Mutations in a minibinder directed at bacterial ribosomal protein uL23

A valine in a loop, ringed by binder side chains, marked the site examined on uL23, a protein of the bacterial large ribosomal subunit. The site also included a hydrophobic patch and a cluster of lysines and arginines. Binding was never measured: every structure and outcome described here was a computational prediction.

Target sequence: MEHYEIVRGPVVTEKTTLQKELNNQVTLKVDKRANRVQIKDAVEKSFNTKVKQVRTIKVKGKVKQRGKIIGKRKDWKKAIVTLMPGQRIDFFEGV

Starting binder, 94 residues: GKLYREFLRIAEKIIKNYPKKLARIMRETAREIAKILVDLKKNGDYDDANDDLEDIRHRSLKRVKKIGSKEDVNEFFRFYFTIFTLFLKLLINQ

The binder met this valine, target Val12, mainly through helices 3 and 4. Helix 3 presented acidic side chains to the basic cluster, and helix 4 covered the hydrophobic patch. Each round mutated the working design, meaning the highest-ranked binder up to that point, and was compared with it.

1. The mutations p.Tyr46His + p.Asp47Ile + p.Asp51Arg + p.Arg78Val were made together. In helix 3, the tyrosine had lain against target Val12, Thr13 and Glu14, and the aspartates had formed salt bridges with target Lys62, Lys64 and Arg73. The helix 4 arginine had grazed target Ser46 and Phe47. The variant ranked far lower and was discarded. It could not be placed reliably on the target; loss of charge complementarity was a plausible cause, but no mutation was isolated.

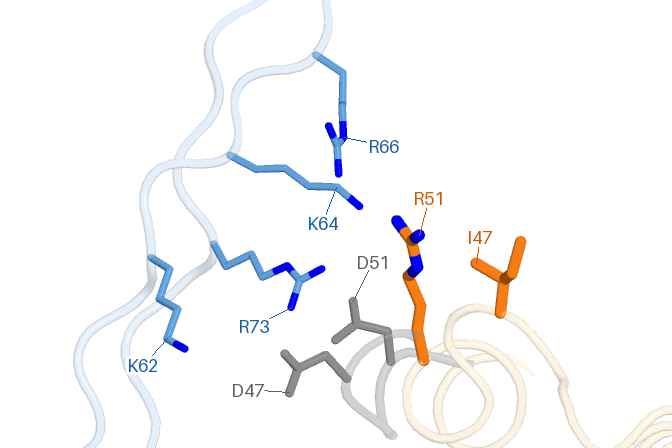
Binder mutations p.Asp51Arg + p.Asp47Ile, with old side chains in gray, new ones in orange, and target Lys62, Lys64, Arg66 and Arg73 in blue. Each close-up shows one of several predicted models, with close polar atoms joined by dashes; the text counts only contacts that most of the models share.

2. This round introduced p.Leu40Tyr + p.Arg78Trp + p.Thr85Trp + p.Lys89Trp. Leu40, in helix 2, had touched target Val12. In helix 4, Arg78 had grazed target Ser46 and Phe47, while Thr85 and, marginally, Lys89 had met target Phe92. Predicted binding was weaker, and the set was dropped. The new tyrosine hydrogen-bonded to the target Thr13 backbone, and Trp85 reached target Pro10, Leu22, Val26 and Phe91. However, binder Phe77 and Phe87 lost contact with target Phe47 and Val12, respectively, suggesting that the added bulk displaced helix 4.

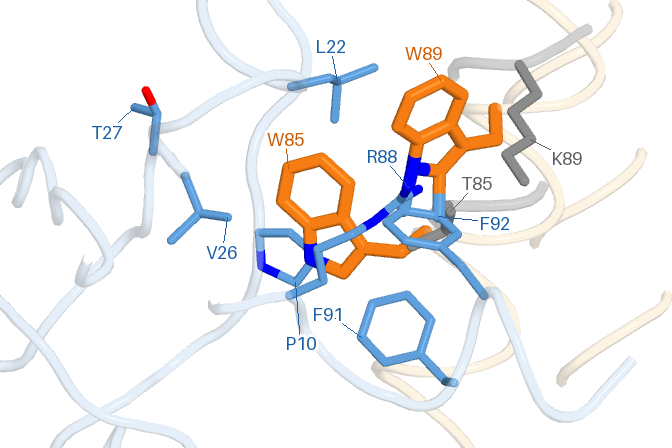
Mutations p.Thr85Trp + p.Lys89Trp with target Pro10, Leu22, Val26, Phe91 and Phe92.

3. The mutation p.Asp47Lys reversed the charge of a helix 3 residue that had paired with target Lys62 and rested against target Arg73. The variant was predicted to bind worse and was not kept. The lysine sat close to target Lys62, and neighboring binder Asp48 lost its salt bridges to target Arg66 and Arg73, consistent with repulsion from the basic cluster.

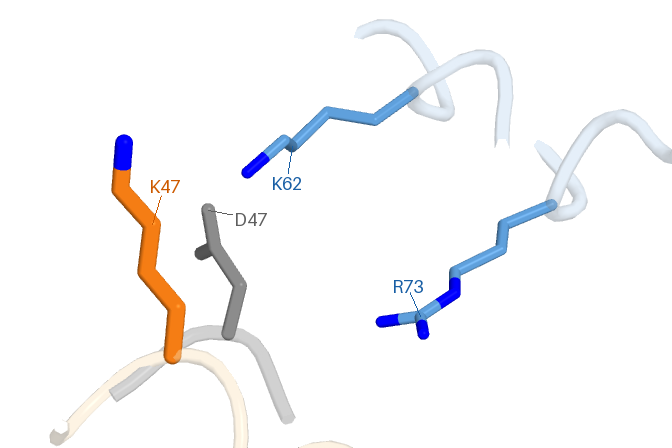
Mutation p.Asp47Lys with target Lys62 and Arg73.

4. In helix 4, p.Glu71Lys replaced a glutamate that had made no persistent contact with the target. The ranking was essentially unchanged, and the glutamate stayed. The lysine found no partner either, which probably explained the tolerance of either charge.

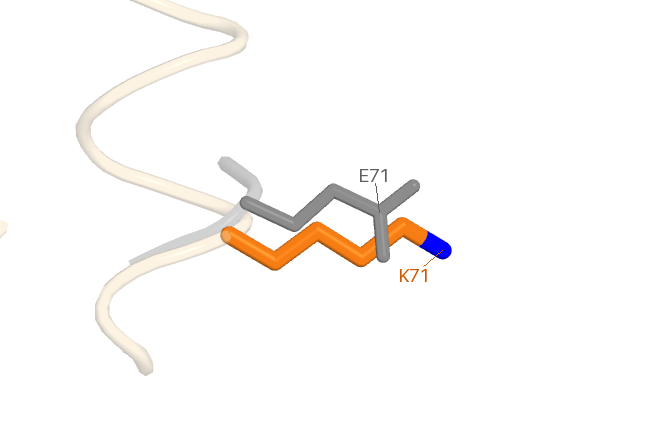
Mutation p.Glu71Lys, with no target residue near enough to be drawn.

5. With p.Leu88Gln, a polar amide replaced a helix 4 leucine that had leaned on target Val12 and Lys20. Predicted binding was about the same, so the leucine remained. The glutamine only brushed target Thr17 and Lys20, but binder Thr82 gained a hydrogen bond to the target Phe91 backbone, possibly offsetting the lost packing.

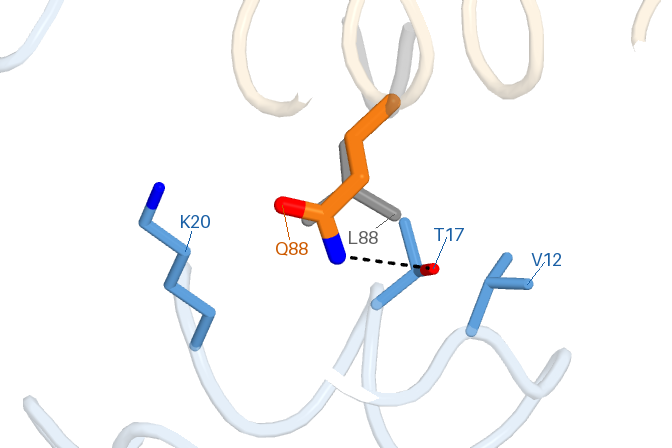
Mutation p.Leu88Gln with target Val12, Thr17 and Lys20.

6. Next came p.Lys42Arg + p.Asp47Glu + p.Thr82Lys + p.Thr85Met. Lys42, in helix 2, had lacked a regular partner, Asp47 had paired with target Lys62, and the helix 4 threonines had touched target Phe91 and Phe92. The variant ranked about level with the working design and was not adopted. Glu47 bridged target Lys62 and Arg73, Lys82 hydrogen-bonded to the target Glu93 backbone, and Met85 met both phenylalanines. These gains may have been balanced by binder Leu40 and Leu88 parting from target Val12 and Lys20, respectively.

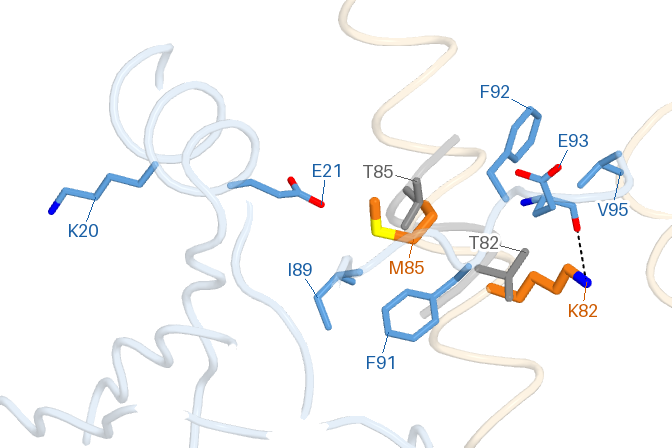
Mutations p.Thr85Met + p.Thr82Lys with target Ile89, Phe91, Phe92 and Glu93.

7. The set p.Tyr46Lys + p.Asp47Ala + p.Leu88Ile + p.Lys89Met altered helices 3 and 4. Tyr46 had covered target Val12 through Glu14, Asp47 had paired with target Lys62, Leu88 had contacted target Val12 and Lys20, and Lys89 had skimmed target Phe92. Predicted binding was far weaker, and the set was rejected. No dependable arrangement of the complex emerged. As in round 1, the tyrosine and its adjacent acid had both been removed, which implicated that pair without proving it responsible.

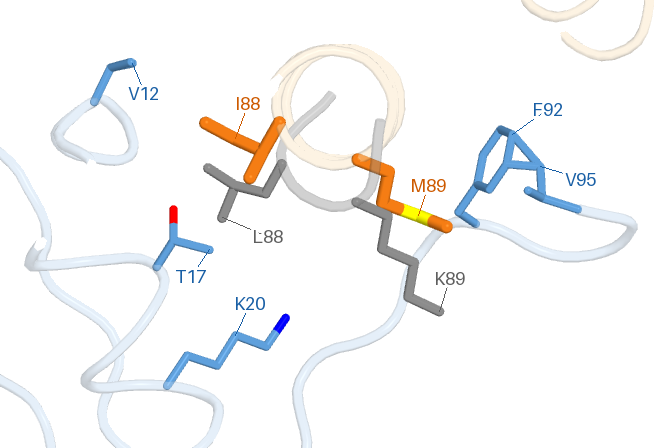
Mutations p.Leu88Ile + p.Lys89Met with target Val12, Thr17, Lys20 and Phe92.

8. The mutation p.Lys65Trp placed an indole where a helix 3 lysine had lain against target Tyr4. The variant was predicted to bind about as well and was not carried forward. Tryptophan contacted the same tyrosine, apparently offering little beyond what the lysine's aliphatic stem supplied.

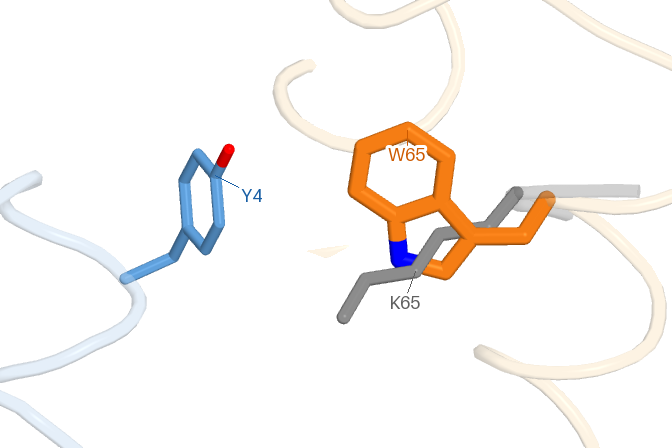
Mutation p.Lys65Trp with target Tyr4.

9. The acidic face of helix 3 received p.Asp47Glu + p.Asp48Gln + p.Asp51Leu + p.Glu54Leu. The aspartates had formed salt bridges with target Lys62, Lys64, Arg66 and Arg73, and the glutamate with target Lys29. This variant ranked lower and was set aside. Those bridges vanished: Glu47 and Gln48 made only glancing contacts and Leu51 had no lasting one, although Leu54 still touched target Lys29. Since Glu47 had been tolerated in round 6, the loss of negative charge was the likelier cause.

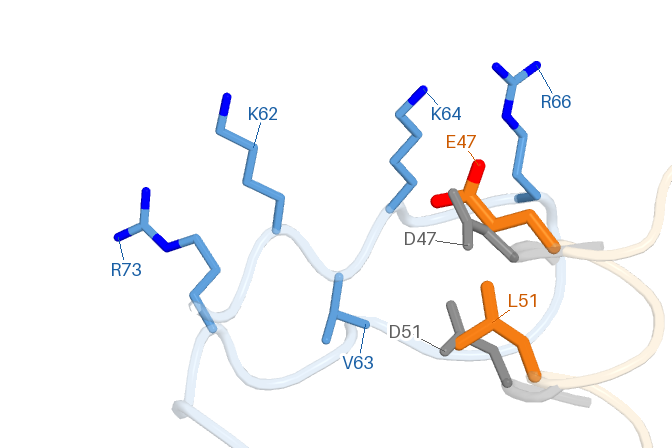
Mutations p.Asp47Glu + p.Asp51Leu with target Lys62, Lys64, Arg66 and Arg73.

10. In helix 4, p.Asn74Met replaced an asparagine that had scarcely reached target Tyr4. Predicted binding was stronger, and the variant became the working design. The methionine settled against target Ser46, while binder Arg78 and Phe81 gained contacts with target Phe47 and Ile89, respectively. A longer, nonpolar side chain probably helped seat the helix along the edge of the hydrophobic patch.

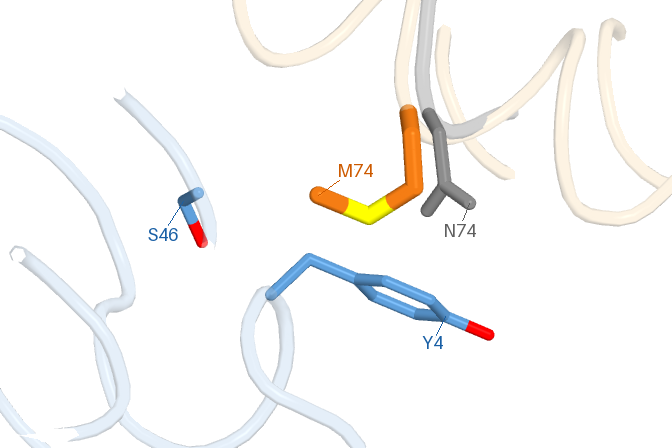
Mutation p.Asn74Met with target Tyr4 and Ser46.

11. Helix 3 then received p.Asp48Glu + p.Asn50Leu + p.Asp51Glu + p.Arg59Glu. In the working design, both aspartates had paired with target Arg73, Asn50 had touched target Val11 and hydrogen-bonded to the target Val12 backbone, and Arg59 had lacked a stable partner. The variant was predicted to bind far worse and was discarded. Glu48 and Glu51 formed salt bridges with the basic cluster, but Leu50 disengaged and binder Tyr46 lost its hold on the target Val12 loop. A leucine side chain cannot hydrogen-bond, so removal of the asparagine may have released that loop, although it was not tested alone.

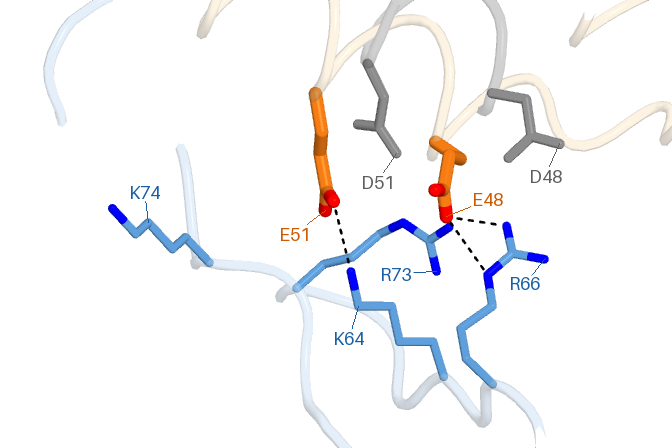
Mutations p.Asp51Glu + p.Asp48Glu with target Lys64, Arg66, Arg73 and Lys74.

12. This round combined p.Asp48Glu + p.Phe84Val + p.Thr85Met + p.Ile92Ala. Asp48 had paired with target Arg73. In helix 4, Phe84 had covered target Pro10 through Val12, Thr85 had hydrogen-bonded to target Asp90, and Ile92 had touched target Thr17. The variant ranked higher and took over as the working design. Glu48 bridged target Arg66 and Arg73, Val84 and Met85 shared target Pro10, Met85 also met target Phe92, and Ala92 made a backbone-to-backbone hydrogen bond with target Thr17. The smaller side chains may have let helix 4 settle closer. No single mutation could be credited, and Glu48 and Met85 had each appeared in sets that brought no gain.

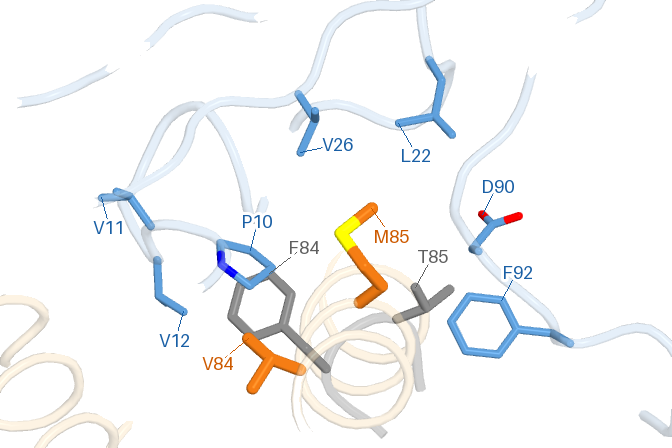
Mutations p.Thr85Met + p.Phe84Val with target Pro10, Val11, Val12, Asp90 and Phe92.

13. The mutation p.Lys13Glu reversed a helix 1 charge that had made no sustained contact with the target. Predicted binding hardly changed, and the lysine was retained. The glutamate was likewise unpartnered, suggesting that this position contributed little to the interface.

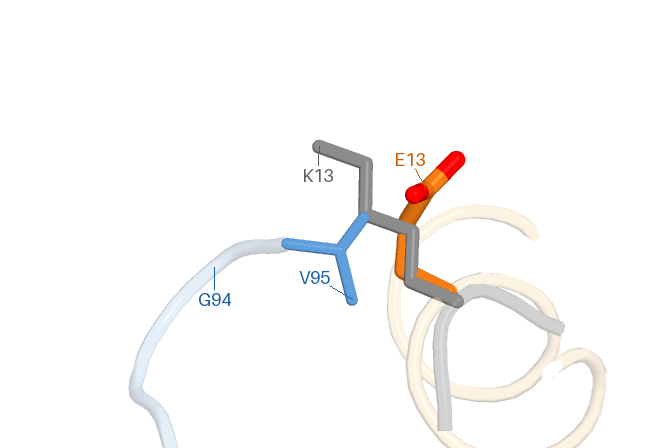
Mutation p.Lys13Glu with target Gly94 and Val95.

14. In helix 3, p.Leu61Trp enlarged a residue that had lightly touched target Tyr4. The variant ranked lower and was dropped. Tryptophan made fuller contact with that tyrosine, but binder Arg57 lost its hydrogen bonds to the backbone of target Tyr4 and Val7. The large ring probably gained its contact by crowding out the arginine.

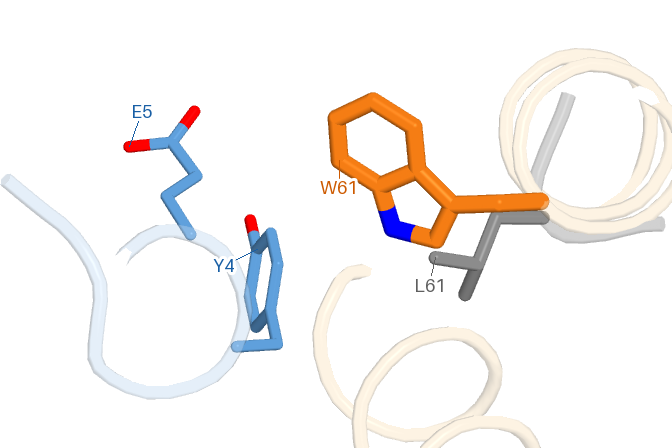
Mutation p.Leu61Trp with target Tyr4 and Glu5.

15. The set p.Asp47Gln + p.Glu48Trp + p.Lys65Leu + p.Arg78Val replaced charged residues in helices 3 and 4. The acids had bridged target Lys62, Arg66 and Arg73, and Lys65 had rested on target Tyr4. Arg78 had contacted target Phe47 and hydrogen-bonded to the target Ser46 backbone. Predicted binding was weaker, so none was kept. Gln47 hydrogen-bonded to target Arg73 and Trp48 lay across target Lys64 and Arg66, but Leu65 made only faint contact, Val78 lacked the hydrogen bond, and binder Met74 left target Ser46. The neutral contacts apparently did not repay these losses.

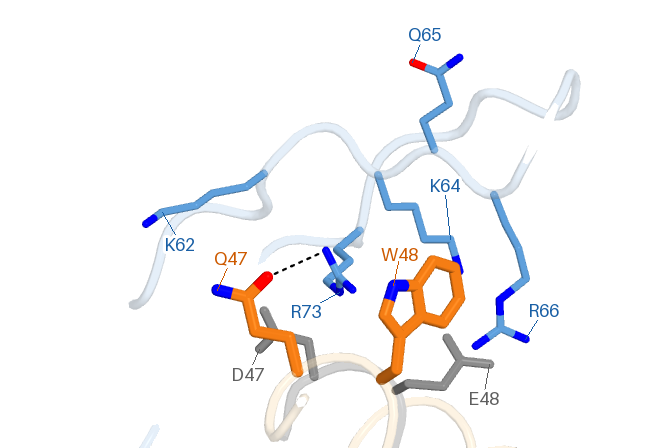
Mutations p.Glu48Trp + p.Asp47Gln with target Lys62, Lys64, Arg66 and Arg73.

16. With p.Phe77Tyr, a hydroxyl was added to a helix 4 ring that had nestled among target Tyr4, Val7 and Phe47. The ranking held about steady, and the phenylalanine stayed. Tyrosine preserved those contacts and hydrogen-bonded to the target Val7 backbone, while binder Arg57 lost its own bond there, so one interaction probably just replaced another.

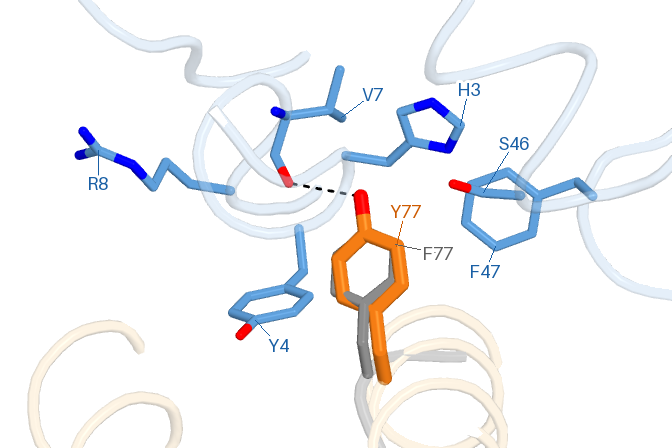
Mutation p.Phe77Tyr with target Tyr4, Val7, Arg8 and Phe47.

The best design overall came from round 12 and carried p.Asp48Glu + p.Asn74Met + p.Phe84Val + p.Thr85Met + p.Ile92Ala. It ranked far higher than the starting binder, and its interface was predicted with confidence.

Final sequence: GKLYREFLRIAEKIIKNYPKKLARIMRETAREIAKILVDLKKNGDYDEANDDLEDIRHRSLKRVKKIGSKEDVMEFFRFYFTIVMLFLKLLANQ

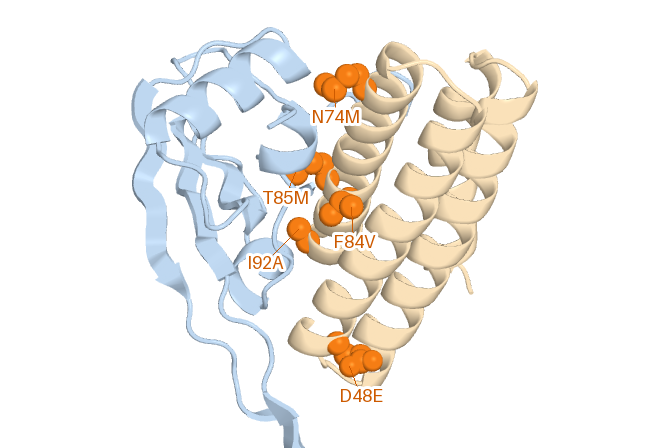
The whole final complex, with the target in pale blue, the binder in pale orange, and side chains that differ from the start as orange spheres.

Against the target's hydrophobic patch, the predictions favored a largely nonpolar face on helix 4. Binder Phe77 and Phe81 lay over target Val7 and Phe47, although Phe81 was never varied. Methionine at binder position 74 was the only mutation to raise the ranking by itself, while Val84, Met85 and Ala92 were favored as a group with Glu48. On helix 3, the predictions favored acids at positions 47, 48, 51 and 54, facing target Lys62, Arg66, Arg73 and Lys29. They also favored keeping the ring of binder Tyr46 and the amide of binder Asn50 against the target Val12 loop, an inference drawn from combined mutations. They disfavored a positive charge at binder position 47, sets that neutralized the acidic face or loaded helix 4 with tryptophans, and tryptophan at position 61, near the hydrogen bonds from binder Arg57 to the target backbone.